Q: The target is an anti-anti-sigma factor from Halomonas: MTRLLSLSQLSLKASQNTLCVTGDVGMDAAAELAAAGKKWLQATEQRDVAFDFNGVHKASSAVISVLFEWMRTCQSRSITVNAVTLSAPLERLALLSEIESLIHPPTLAR

The starting nanobody, numbered sequentially along its chain, is: QVQLVETGGGLVQPGGSLRLSCTASGFKFRYYATTWYRQAPGKQRELVAVIFAADGETNYTDSVRGRFTISRDNTKNMVYLQMNSLKPEDTAVYYCNVTFGGSWGQGTQVTVSS

Computed backbone of the complex, before any changes:
């Protein structure tokens, strides 16, 4: 287990192939969290990773943005994300965020 | 890579029932919220039902509440949609999807007509 970020209300740890987030991701901390996880994802030799956000109980668009940035980083490096564990409030917000993209389709045909 | 396959559609009379199944390869439903969507000709794809992974709660669009039931079997890695009291307005292609799944299956056609 490797500590990647330790703030007073938030920690990021890497355990094998899993990024574990625990605590409160306020607006100020979200950028540091995104950068720390992205740095690890860009350096890792792992081809399969998992994200564990079960320790994040306050749902916010900032947390969802961090998650999507990490997903994009994995896509760019052909890293498979084989599990995403969310707390119940965060899971609901993540689903709503994806539904929004379906309601507002891009200009190209689907 | 996530692959989803919908089955169980067909032609039924109003008031009839169907059970749709969603199977998956490349992931397990226990980790992801799973949704059923439907798309009627000329309309946008709409959410029908959801089952959440974190707490197992379900929710439904108003037009199907009380008639449709979403369920998940983590042992078989399957999700179902039981559709009762079917109406002509339920006619559509039905799709399952998962949060972060990225792609759609072919769907399964449900046609409700007398």
């Amino acid at each position: 287990m490797t500590r990647l970020l330790s703030l007073s209300q938030l920690s990021l740890k890497a355990s094998q192939n899993t990024l574990c987030v625990t605590g409160d991701v306020g607006m100020d901390a979200a950028a540091e969290l995104a950068a720390a996880g992205k740095k690890w994802l860009q350096a890792t030799e792992q081809r399969d990773v998992a994200f564990d956000f079960n320790g994040v109980h306050k749902a916010s668009s900032a947390v969802i943005s961090v998650l999507f940035e990490w997903m994009r980083t994995c896509q760019s490096r052909s890293i498979t994300v084989n599990a995403v564990t969310l707390s119940a409030p965060l899971e609901r917000l993540a689903l709503l965020s994806e539904i929004e993209s379906l309601i507002h389709p891009p200009t190209l045909a689907r | 890579q996530v692959q989803l396959v919908e089955t169980g559609g067909g032609l039924v009379q109003p008031g009839g029932s169907l059970r749709l199944s969603c199977t998956a390869s490349g992931f397990k439903f226990r980790y992801y919220a799973t949704t059923w969507y439907r798309q009627a000709p000329g309309k946008q794809r709409e959410l029908v039902a959801v089952i959440f992974a974190a707490d197992g709660e379900t929710n439904y669009t108003d037009s199907v509440r009380g008639r449709f039931t979403i369920s998940r079997d983590n042992t078989k890695n399957m999700v179902y949609l039981q559709m009762n009291s079917l109406k002509p307005e339920d006619t559509a292609v039905y799709y399952c999807n998962v949060t972060f799944g990225g792609s759609w299956g072919q769907g399964t056609q449900v046609t409700v007509s007398s």

All structures and binding changes here are computed predictions, not measurements.

What does Thr99Glu in the binder's CDR3 do?

A: It is predicted to impair binding severely. Thr99 only grazes the target's Leu95 and Glu98, and the mutant has no reliable pose. A negative charge probably sits badly between a hydrophobic side chain and another acid.

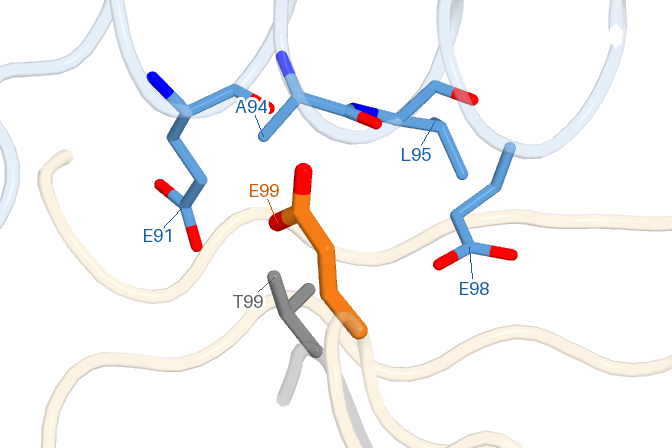
Thr99Glu near target Glu91, Ala94, Leu95 and Glu98, with the old side chain gray, the new one orange and target residues blue. In every panel, a dashed line is a polar contact in that particular model; the text counts only contacts that most of the models share.

Q: What about Ala53Leu with Glu57Val, both in CDR2?

A: Predicted binding is greatly reduced. Ala53's backbone originally hydrogen-bonds to the target's Glu91, while Glu57 brushes its Arg92. No convincing pose emerges for the pair, and neither mutation can be singled out.

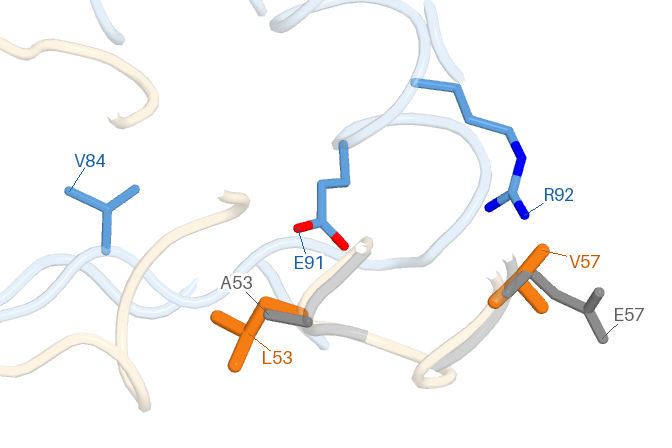
Ala53Leu and Glu57Val with target Val84, Glu91 and Arg92.

Q: And Phe52Trp in CDR2 with Gly101Lys in CDR3?

A: The pair is predicted to improve binding and becomes the current lead. Trp52 lays a broader ring against the same helical target residues, Glu91, Arg92 and Leu95. Lys101 hydrogen-bonds to the backbone of target Val81, where glycine had no lasting contact. Nearby, the binder's Thr99 settles against Leu95 and its Phe100 against Ala94, though its Tyr32 loses a hydrogen bond to Asn82. Either mutation, or both, could explain the gain.

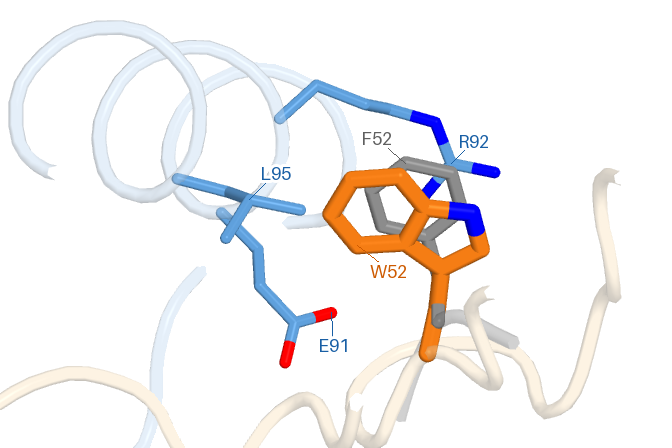
Phe52Trp against target Glu91, Arg92 and Leu95.

Q: How does Thr35Asp in CDR1 compare with that lead?

A: It is computed to be highly unfavorable. Thr35 rests against the target's Leu95, whereas the aspartate design finds no dependable pose. Burying a charge against leucine is probably costly.

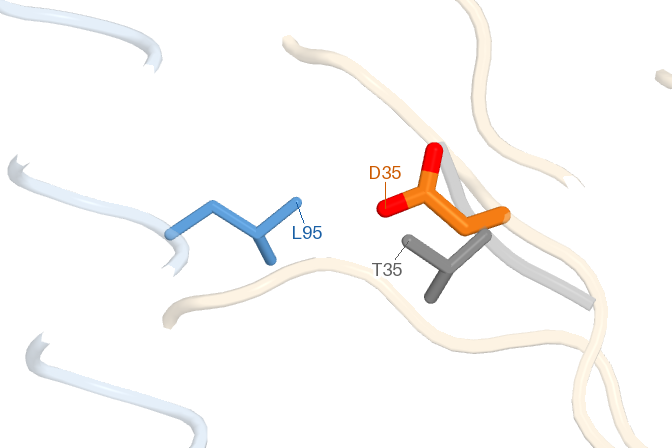
Thr35Asp beside target Leu95, with the variant laid onto the earlier design's pose.

Q: What happens with Val50Tyr in CDR2?

A: This is predicted to weaken binding sharply. Val50 also contacts the target's Leu95, and with tyrosine the binder cannot be placed confidently. The ring may be too large for a space that suits compact valine.

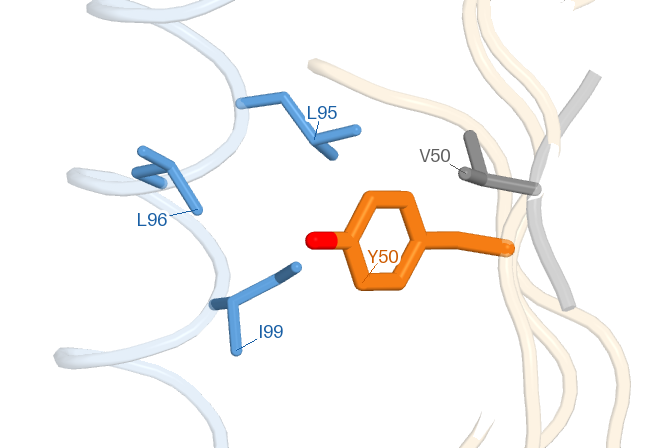
Val50Tyr near target Leu95, Leu96 and Ile99.

Q: And Phe100Asn in CDR3?

A: Predicted binding is much reduced, with no reliable pose. Phe100 nestles among the target's Leu67, Phe68, Met71, Val84, Leu86 and Ala94, and its backbone hydrogen-bonds to Glu98. Small, polar asparagine seems a poor filling for this hydrophobic pocket.

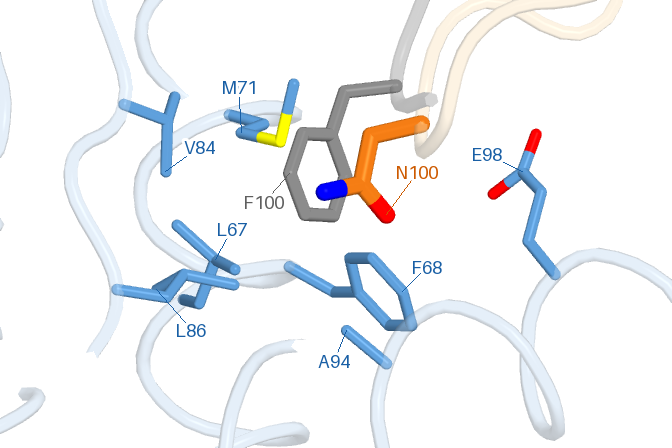
Phe100Asn among target Leu67, Phe68, Met71, Val84, Leu86, Ala94 and Glu98.

Q: What does Glu57Trp do in CDR2?

A: It is predicted to impair binding greatly. Glu57 only skims the target's Arg92, yet the mutant has no credible pose. Losing a negative charge near arginine might matter, also in the earlier design containing Glu57Val, but so faint a contact does not explain the effect.

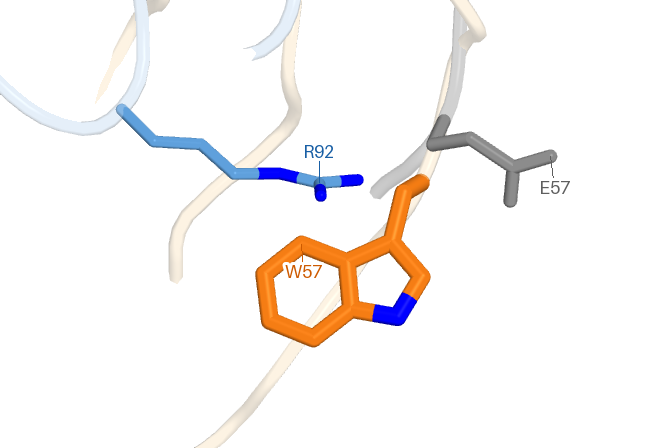
Glu57Trp near target Arg92.

Q: How about Thr99Leu in CDR3?

A: It is computed to be favorable and joins the current lead. Threonine lies against the target's Leu95, while leucine reaches Ala94 and Glu98 too. The binder's Tyr32 also regains its hydrogen bond to Asn82. This stretch of helix apparently welcomes a larger nonpolar side chain, in contrast to the glutamate tried earlier.

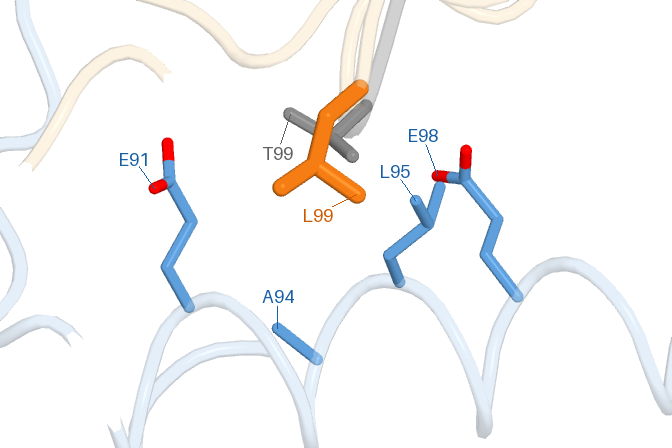
Thr99Leu with target Glu91, Ala94, Leu95 and Glu98.

Q: What about Tyr32Phe in CDR1?

A: Predicted binding is improved, and the current lead takes this mutation. Tyrosine hydrogen-bonds to the backbone of the target's Asn82 and Ala83 and touches Ala83 and Val84. Phenylalanine gives up those bonds but lies along the whole stretch from Val81 to Val84. Broader packing seems to outweigh their loss, and that of a backbone hydrogen bond from the binder's Ala33 to Glu91.

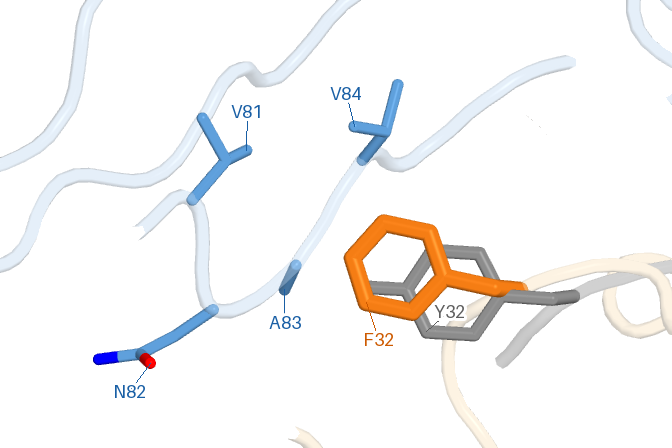
Tyr32Phe along target Val81, Asn82, Ala83 and Val84.

Q: And Gly26Tyr in CDR1 with Asn97Gly in CDR3?

A: Predicted binding is essentially unchanged, so the current lead stays. Tyr26, like glycine, only skirts the target's Thr80 and Asn82, while Gly97 drops asparagine's faint contact with Glu98. Both positions appear peripheral.

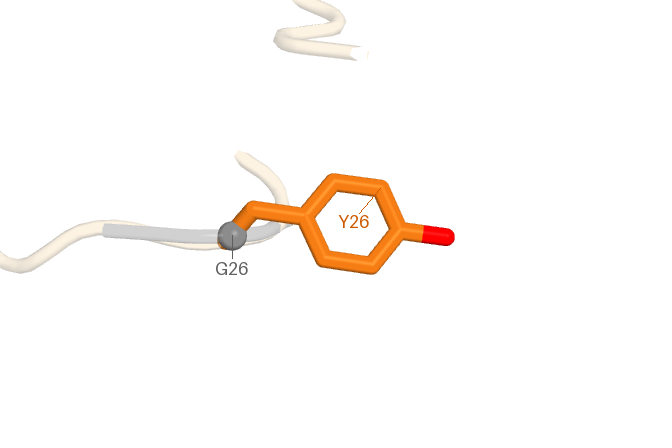
Gly26Tyr, with no target residue close enough to be drawn.

Q: What comes of Ala54Lys in CDR2 with Leu99Ser in CDR3?

A: Together they are predicted to weaken binding drastically. In the lead, Ala54 fits against the target's Ala88 and Glu91, hydrogen-bonding to the latter through its backbone, and Leu99 covers Ala94, Leu95 and Glu98. The new design has no trustworthy pose. Crowding by lysine or lost packing with serine could each contribute.

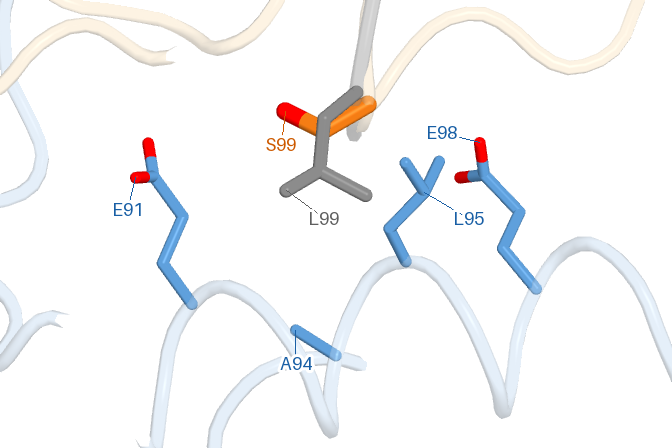
Leu99Ser near target Glu91, Ala94, Leu95 and Glu98, with the variant laid onto the earlier design's pose.

Q: What does Gly26Tyr do alone?

A: It is computed to be about neutral and is not kept. Glycine brushes the target's Thr80 and Asn82, and tyrosine only Thr80. The similar earlier result suggests that Asn97Gly matters little too.

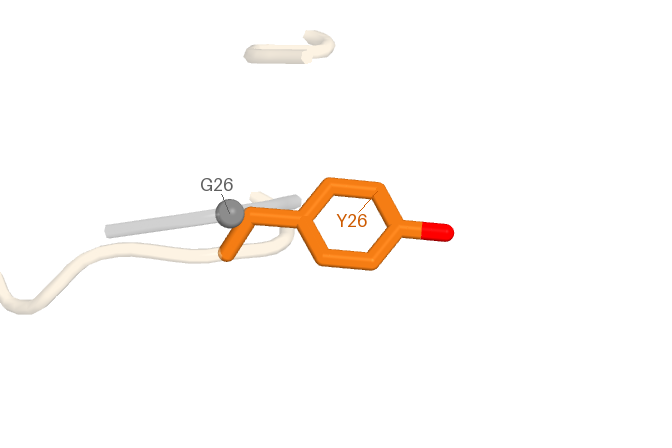
Gly26Tyr alone, with no target residue within drawing range.

Q: And Phe100Pro in CDR3?

A: A large reduction in binding is predicted. Proline keeps the target's Phe68, Met71 and Val84 and picks up Leu67, but loses Leu86, Ala94 and the backbone hydrogen bond to Glu98. The binder's Ala33 and Ala54 also stop packing against Glu91. Proline has no backbone NH to donate and, like asparagine, probably underfills the pocket.

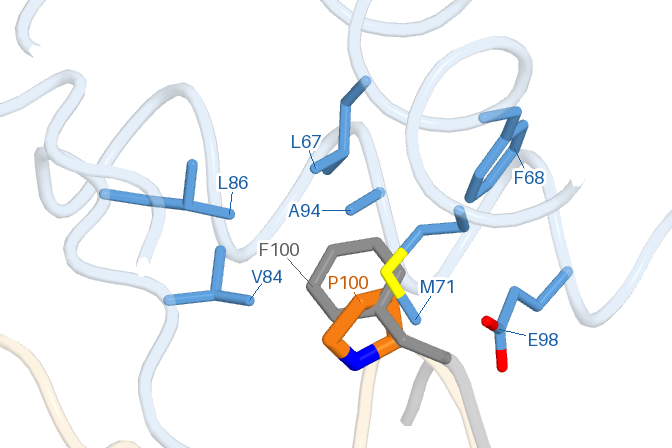
Phe100Pro among target Leu67, Phe68, Met71, Val84, Leu86, Ala94 and Glu98.

Q: How does Gly26Arg in CDR1 fare?

A: Predicted binding is about the same, and the lead keeps glycine. Arginine makes no lasting contact, losing even the light touch on the target's Thr80 and Asn82. As with tyrosine, the side chain seems to have little to engage.

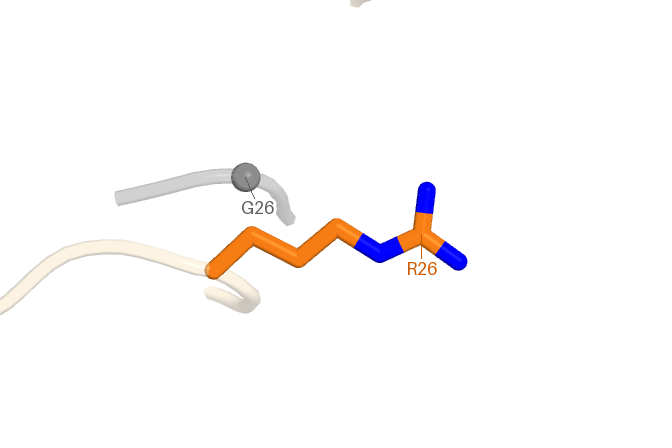
Gly26Arg, with no target residue near enough to show.

Q: What about Ala54Phe in CDR2?

A: It is computed to be strongly unfavorable. Phenylalanine retains alanine's contacts with the target's Ala88 and Glu91, backbone hydrogen bond included, but the binder's neighboring Asp55 loses its salt bridge to Arg92. Extra bulk may shift the loop, which would also fit the design containing Ala54Lys.

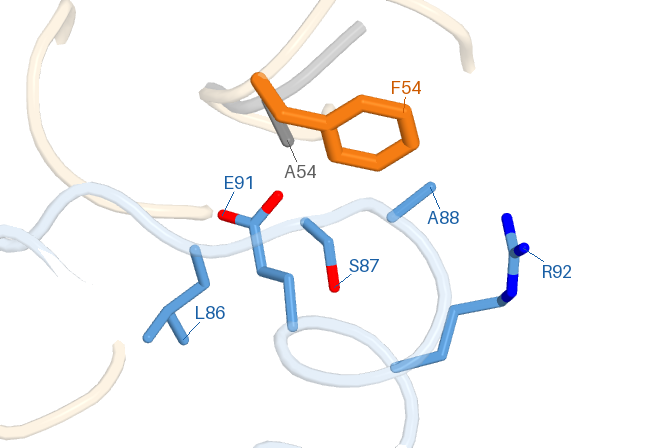
Ala54Phe beside target Leu86, Ser87, Ala88, Glu91 and Arg92.

Q: And Phe32Asn in CDR1 with Trp52Ile in CDR2?

A: These are predicted to impair binding, so neither is kept. Asn32 trades packing along the target's Val81 to Val84 for a hydrogen bond to Val84's backbone. Ile52 keeps Glu91 and Arg92 but loses Leu95. Elsewhere, the binder's Ala33 gains contacts with Glu91 and Leu95, and its Tyr37 with Leu102, while Thr35 leaves Leu95 and Ala54 stops packing on Glu91. Lost aromatic surface is a plausible cause, though the two effects cannot be separated.

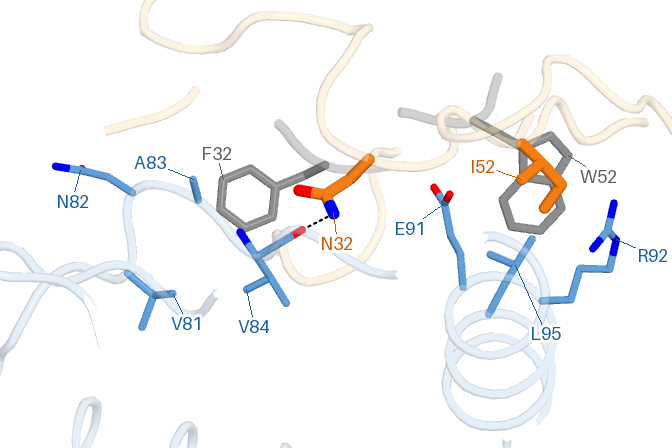
Phe32Asn and Trp52Ile with target Val81 to Val84, Glu91, Arg92 and Leu95.

Q: Which design comes out best overall?

A: The one carrying Tyr32Phe, Phe52Trp, Thr99Leu and Gly101Lys. It is predicted to bind far better than the start, with moderate confidence in the modelled interface.

Its sequence is: QVQLVETGGGLVQPGGSLRLSCTASGFKFRYFATTWYRQAPGKQRELVAVIWAADGETNYTDSVRGRFTISRDNTKNMVYLQMNSLKPEDTAVYYCNVLFKGSWGQGTQVTVSS

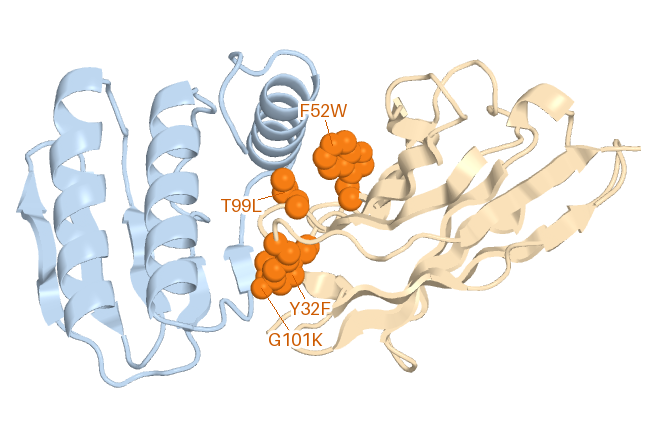
The final complex, with the target pale blue, the binder pale orange and side chains that differ from the start as orange spheres.

Q: What does this target want from a binder?

A: The predictions favor nonpolar packing at three neighboring sites. The binder's Phe100 fills the pocket formed by the target's Phe68, Met71, Val84, Leu86 and Ala94. Its Phe32 covers Val81 to Val84, doing better than tyrosine. Around the target's Leu95, they favor leucine at binder position 99 and compact, uncharged residues at 35 and 50. Trp52 spans the same helix and Lys101 reaches the backbone of Val81, but those two are supported only as a pair.

In CDR2, they favor keeping small Ala53 and Ala54, whose backbones bond to the target's Glu91, along with Asp55 for its salt bridge to Arg92, and Glu57, whose role is unclear. They disfavor acids at binder positions 35 and 99, large rings at 50, 54 and 57, and asparagine or proline at 100. The substitutions tried at 26 and 97 offer no predicted gain.